Q: What surface does this nanobody cover on its target, an archaeal Trm112p-like protein?

The target sequence is: MNKKMMNILACPIDKHFPLEIFESKMKDDVVVEGALYCTDCSRFYPIIEEIPIMLPDELRDKKQDIDFLNNNQEKLPEKIIKQASPWHL

The starting nanobody is: QVQLVESGGGSVQAGGSLRLSCAASGYTSSTLLYGWFRQAPGKEREGVAALDVFRGSTYYADSVKGRFTVSLDNAKNTVYLQMNSLKPEDTALYYCAAARYALVNELPPEGYLYWGQGTQVTVSA

A model of the two together, with the target as the first chain:
């Protein structure tokens, strides 16, 4: 994900802006893996293979999201890993 | 991963109506925003209408408010642009676009990932 996208992205649930971004893996200036976070609803949105996955809860894949959190628990903040919506570790 | 194909363009006299269709195929379940854009000769591409699939909100450029309506048929994965009271200045190549994100502003083209090839609309005086 190009970080300039943070200037145009809003929370899909409540349209909150700006979102917070947390990087797990970078390639040059591109976020390869990481998370977006909405401070209003406390939802996280994974960034996987440079793509932010910003879906409403009913379209999320819980197994995929839990696997993501497990794989990133050492690099992402506790408010995402242990406390975020729609689910956490 | 999403393919978009526009249809319904053509020639019409001023005051007439046209309905554009945009058939979406491929992996459409992650699409959150559909937009209609247009580009007239010698002008930049501009946003005309947009529809937020999840929230159900619609957005229109000031120049088309009250005349154009965007809608979605989920069963057909088809987005429509109903254009009424057409004017010569509506003459343009019309594009359908899709985004997998909620955007701060829905009418600018930045943030839209998937684009159709366009359908021509010509409005004669």

A: It covers a largely hydrophobic patch, including target helix residues M5 and I8 and loop residues L9 to F17 and I51 to P56, with a positive charge at K15. The nanobody's CDR3 makes most of the contacts, among them backbone hydrogen bonds to target I8 and A10 and a salt bridge from its E106 to target K15. Numbering is sequential along each chain, with no antibody scheme. Every structure and binding outcome here is computed, not measured.

Q: What happens with the binder mutations L32Y and R100Y?

A: L32 in CDR1 rests on target P56, and R100 in CDR3 lies against target I51. Predicted affinity decreases sharply, and the mutant has no reliable placement on the target. One or both rings may fit poorly, but their effects cannot be separated.

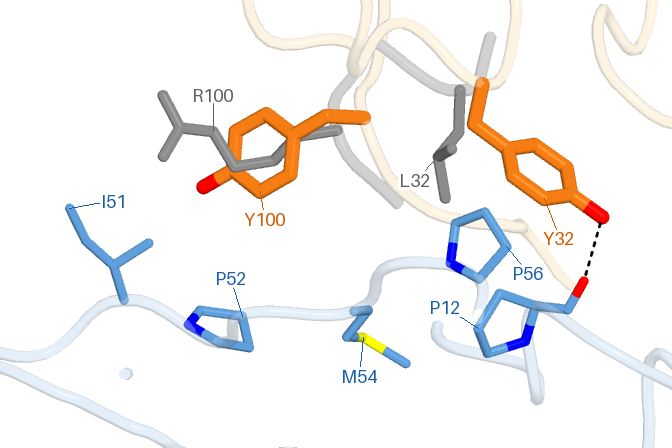
L32Y and R100Y near target P12, I51 and P56, with old side chains gray, new ones orange and target residues blue. Only one of the repeated predictions is pictured each time, with dashes for its possible hydrogen bonds; some don't hold up in repeat predictions, and the text doesn't count them.

Q: What about L103N in CDR3?

A: L103 only grazes target I8, L9, A10 and K15. The mutation is expected to hurt badly, leaving no dependable binding geometry. Leucine may support the shape of the loop in a way that polar asparagine cannot.

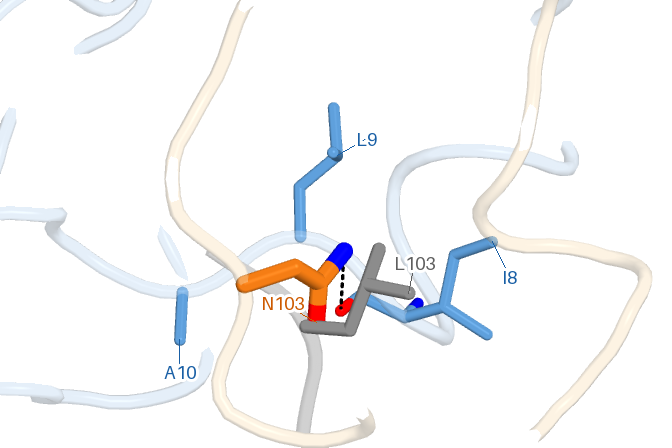
L103N beside target I8, L9 and A10.

Q: And E110M, further along that loop?

A: E110 lies against target I8. Predicted affinity is essentially unchanged, so the starting design stays. Methionine touches I8 too, which suggests that this contact does not need the charge.

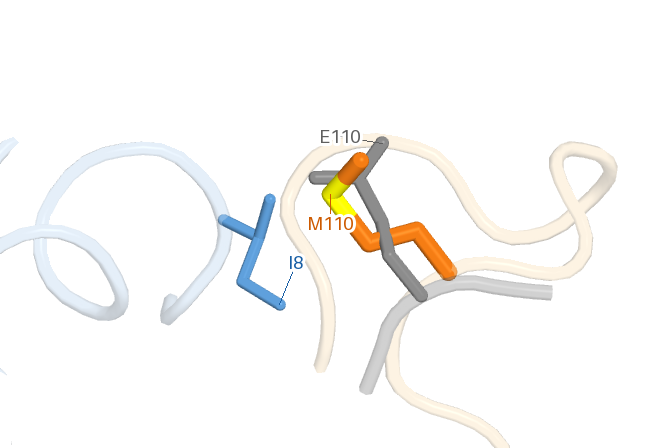
E110M beside target I8.

Q: How does L32M fare?

A: It replaces the leucine on target P56, and the predicted effect is neutral. Methionine keeps that contact, probably because it is similarly sized and hydrophobic. The mutation is not kept.

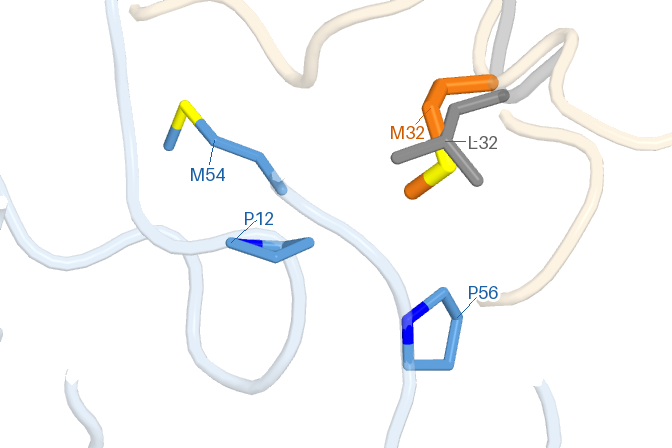
L32M with target P12, M54 and P56.

Q: What does L103I do?

A: It swaps the leucine skimming target I8 to A10 and K15 for its isomer. Predicted affinity decreases. Isoleucine packs against target I8, and binder Y59 gains a hydrogen bond to target K15, so the contacts do not explain the loss. Branching next to the backbone may suit the loop less well.

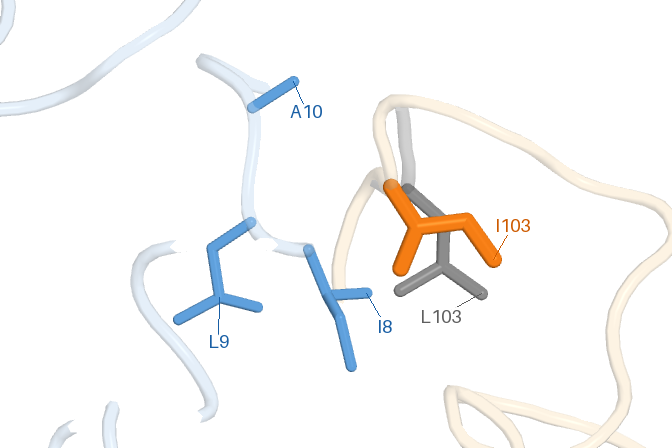
L103I with target I8, L9 and A10.

Q: Suppose Y59S is combined with Y101R?

A: Y59 in CDR2 brushes target K15, while Y101 in CDR3 nestles among target M5, L9, P52 and M54. The predicted effect is strongly negative, with no trustworthy bound arrangement. Putting a charge into that hydrophobic cluster is a plausible cause, though Y59S may contribute.

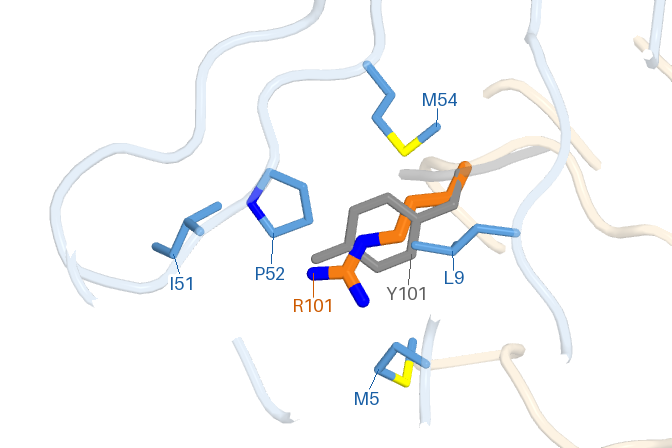
Y101R among target M5, L9, P52 and M54.

Q: And Y101S with V104N?

A: Y101 occupies that same cluster. V104 in CDR3 touches target I8 and F17 and forms a backbone hydrogen bond with I8. Together the mutations are expected to hurt. N104 keeps those contacts and adds a hydrogen bond to the backbone of target N7, and binder F54 reaches target E58, but S101 retains only M54. The lost hydrophobic packing may outweigh the gains.

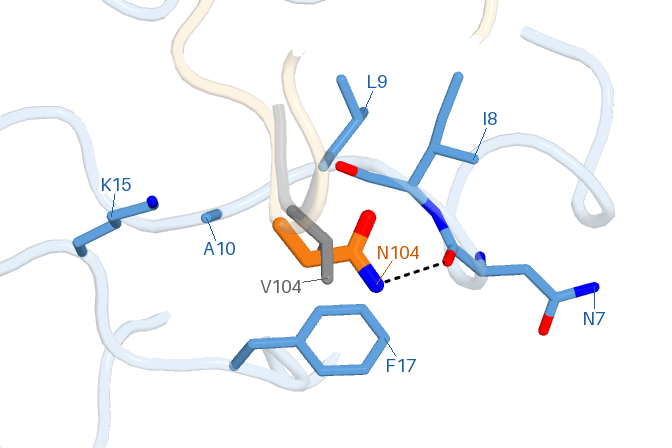
V104N near target N7, I8 and F17.

Q: What if L103I comes with G111F?

A: Both old CDR3 residues touch the target lightly, G111 only at I8. Predicted affinity decreases greatly, and the binder's position becomes uncertain. L103I alone costs less, so G111F appears to add harm, perhaps because the loop needs glycine's small size or flexibility.

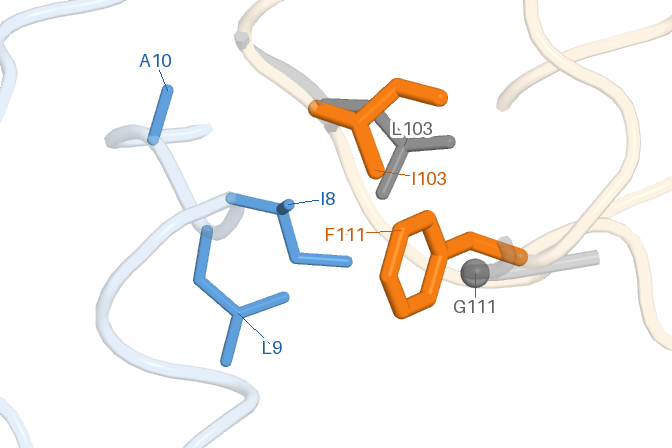
L103I and G111F near target I8, L9 and A10.

Q: What comes of R55D in CDR2?

A: R55 packs against target K15, bringing two positive charges close. Reversing the charge is expected to hurt severely, and no convincing complex emerges. Arginine's long side chain may provide packing that matters more than the repulsion and that short aspartate cannot supply.

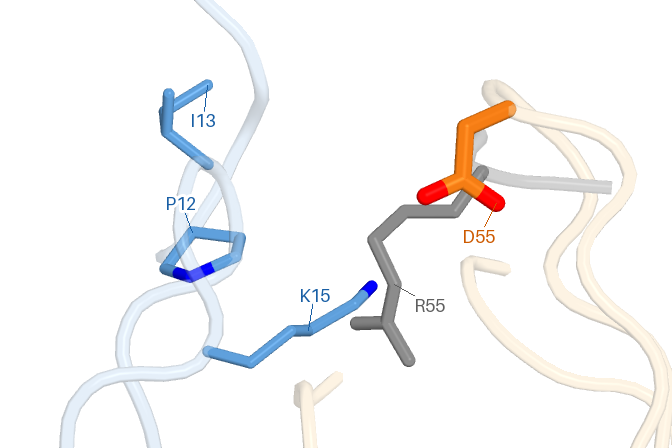
R55D beside target P12, I13 and K15.

Q: How about F54Y together with R55G?

A: F54 in CDR2 touches target I13 and P56, next to R55 on target K15. The predicted effect is large and negative. Y54 keeps only P56 and G55 has no stable contact, although the backbone of binder L103 gains a hydrogen bond to K15. Reduced CDR2 packing is the likely cost, and either mutation could be responsible.

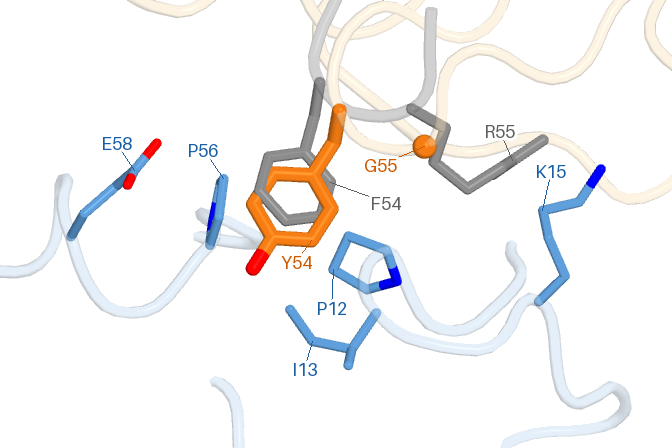
F54Y and R55G near target I13, K15 and P56.

Q: Turning to CDR1, what does S30I do?

A: S30 makes only glancing contact with target L55. Predicted affinity stays about level. Isoleucine does pack against L55, but apparently to little benefit, so serine stays.

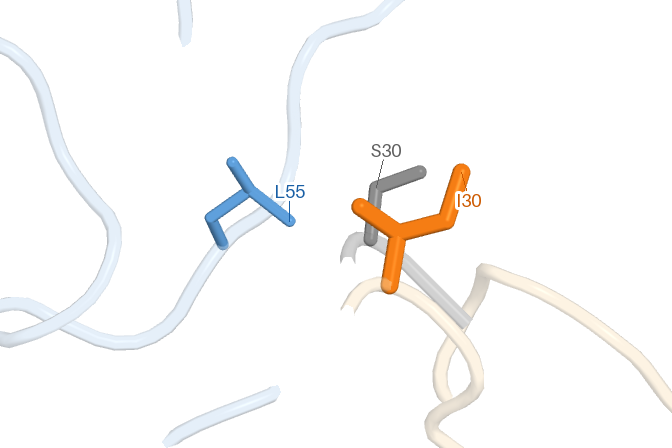
S30I beside target L55.

Q: What about Y59W with E110V?

A: Y59 just reaches target K15, and E110 rests on target I8. This pair is expected to hurt a great deal. Both new residues make much the same contacts as the old, but binder R55 loses its packing on K15. The larger ring might disturb CDR2, though an effect of valine cannot be excluded.

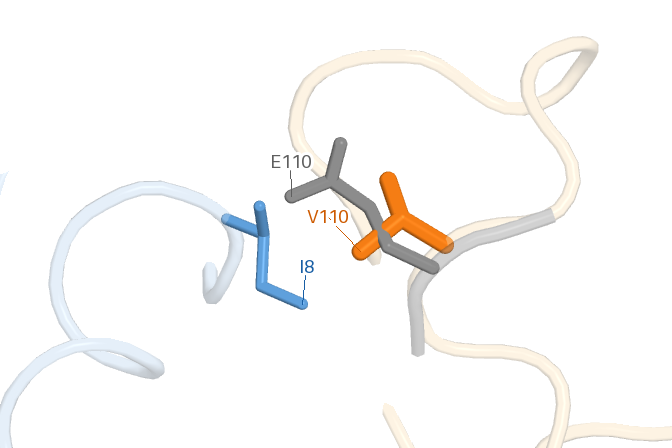
E110V beside target I8.

Q: And T31I?

A: T31 in CDR1 has no consistent contact with the target. Predicted affinity increases, and this mutant becomes the best design so far. Isoleucine has no consistent contact either, so the interface offers no explanation. An effect on the shape of CDR1 is possible.

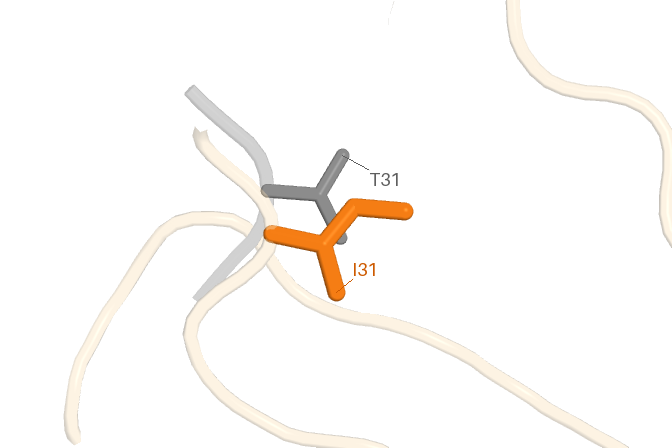
T31I, with no target residue close enough to be drawn.

Q: With T31I carried forward, what does Y101W do?

A: Y101 sits among target M5, L9, P52 and M54. The predicted effect is positive, and Y101W joins the best design so far. Tryptophan keeps M5, L9 and P52 while giving up M54. Its broader, less polar ring system probably suits this hydrophobic site better, even with fewer partners.

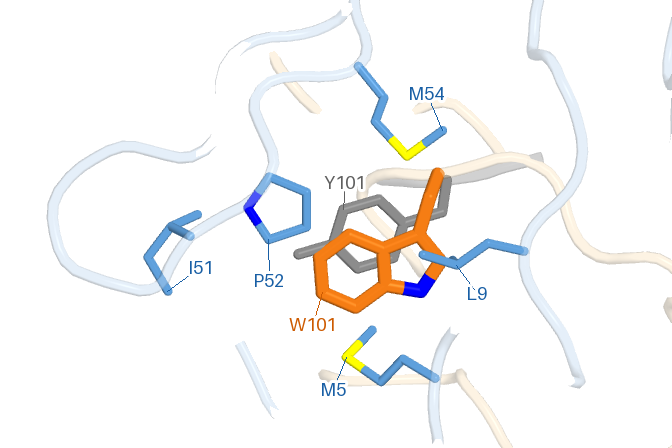
Y101W among target M5, L9, P52 and M54.

Q: How does L32F fare on that design?

A: L32 still rests on target P56. Predicted affinity decreases steeply. Phenylalanine contacts target P12 instead, which suggests that a rigid ring cannot settle where leucine does. That fits both the tolerated methionine and the poor prediction for the mutant containing L32Y.

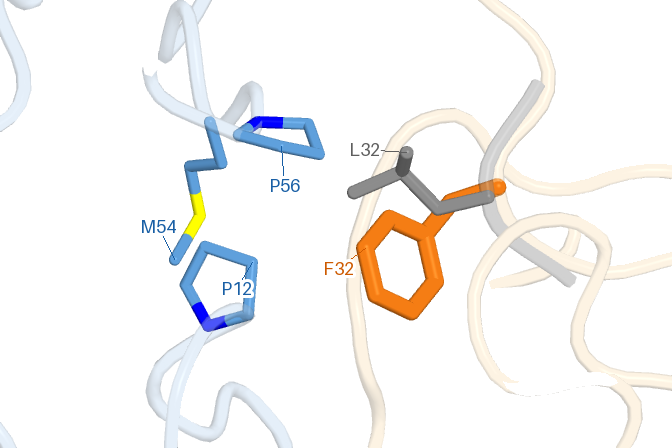
L32F with target P12, M54 and P56.

Q: What happens with W101Y plus L103A?

A: W101 touches target M5, L9 and P52, and in this design L103 packs against target I8. The predicted effect is heavily negative, with no well-defined binding position. Undoing the tryptophan presumably explains part of it, and a cost from alanine would match the other replacements of L103.

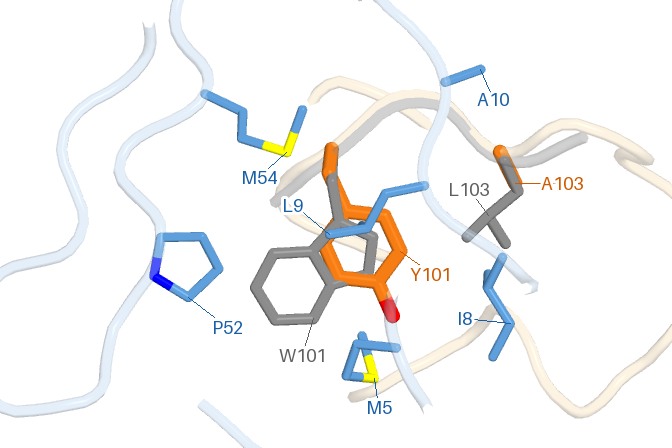
W101Y and L103A near target M5, I8, L9 and P52.

Q: And S30F with A102V?

A: S30 skims target L55. A102 in CDR3 touches target A10 and P12 and makes a backbone hydrogen bond with A10. The pair is expected to help, and both enter the best design so far. F30 packs against L55, while V102 keeps the hydrogen bond and P12 but no longer packs against A10. Larger hydrophobic side chains may cover the surface better, but neither mutation can be credited alone.

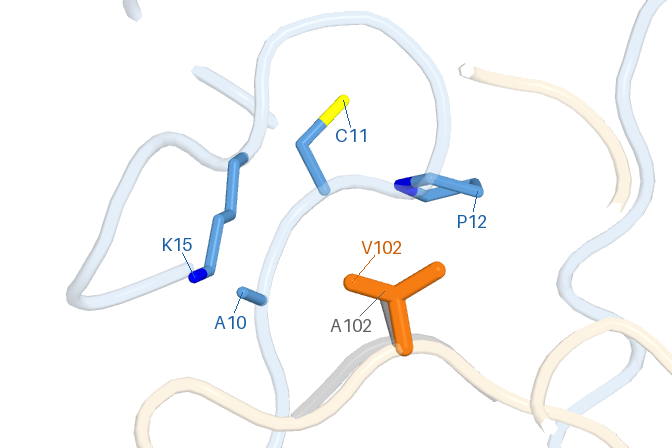
A102V beside target A10, C11, P12 and K15.

Q: From there, what does R55G do by itself?

A: It removes the side chain lying against target K15, and predicted affinity decreases. Glycine makes no lasting contact, binder F54 loses target I13, and binder E110 loses target I8. Arginine may therefore help to seat the wider interface.

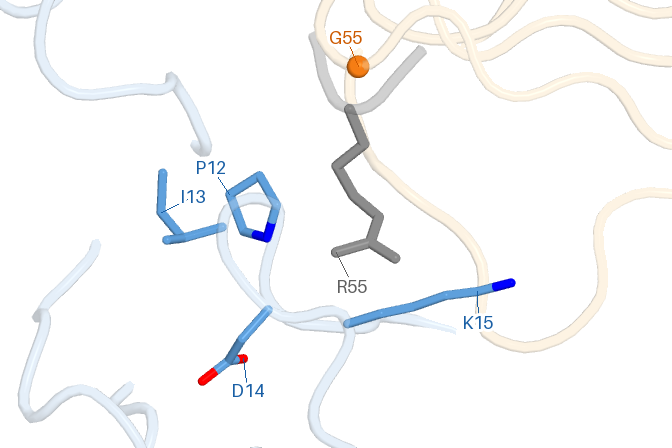
R55G near target I13, D14 and K15.

Q: What about V102G with V104I?

A: V102 touches target P12, V104 touches target I8 and F17, and both make backbone hydrogen bonds. These mutations are expected to hurt and are not kept. The hydrogen bonds survive and I104 retains its partners, but G102 loses P12. Binder L32 shifts from target P56 to P12, and binder F54 trades target I13 and E58 for L59. A gap left by glycine may prompt this rearrangement, though the larger I104 could contribute.

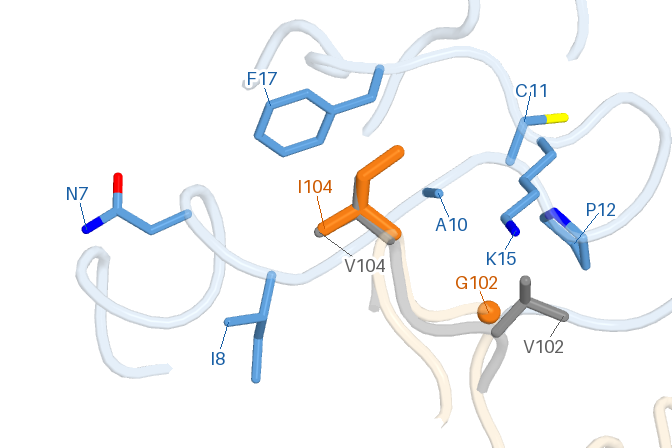
V102G and V104I near target I8, A10, P12 and F17.

Q: Which design is best overall?

A: It carries S30F, T31I, Y101W and A102V. Its predicted affinity is far above that of the starting nanobody, and its interface is modelled with confidence.

Its sequence is: QVQLVESGGGSVQAGGSLRLSCAASGYTSFILLYGWFRQAPGKEREGVAALDVFRGSTYYADSVKGRFTVSLDNAKNTVYLQMNSLKPEDTALYYCAAARWVLVNELPPEGYLYWGQGTQVTVSA

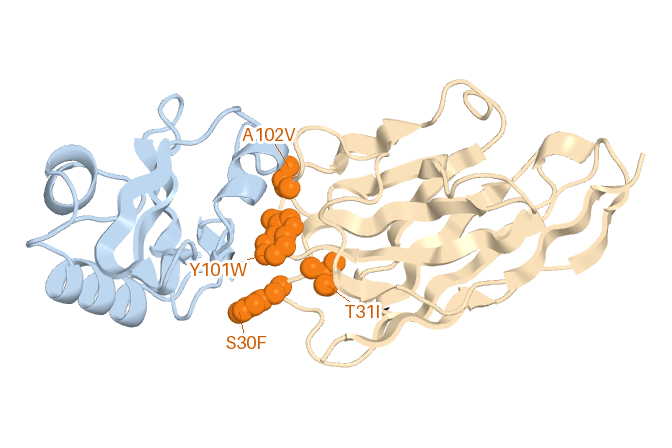
The whole final complex, with the target pale blue, the binder pale orange and the side chains that differ from the start as orange spheres.

Q: What does this target want from a binder?

A: The predictions favor hydrophobic packing around a CDR3 whose backbone, at positions 102 and 104, hydrogen-bonds to target A10 and I8. They prefer a large aromatic at binder position 101, tryptophan over tyrosine, against target M5, L9 and P52, and leucine specifically at 103. The best design has valines at 102 and 104, covering target P12, I8 and F17.

In CDR1, they favor a non-aromatic hydrophobic residue at 32, leucine or methionine, on target P56, and isoleucine at 31 for reasons the contacts do not reveal. F30 on target L55 is favored in combination with V102. In CDR2, the best design keeps F54 over target I13 and P56, and the long R55 against target K15. Binder E106 also keeps its salt bridge to K15, though its contribution is untested, while position 110 accepts glutamate or methionine.

The predictions argue against rings at 32, short side chains at 55 and replacing L103. Less certainly, because the evidence comes from paired mutations, they also disfavor a charged or small polar residue at 101, glycine at 102 and bulk at 111.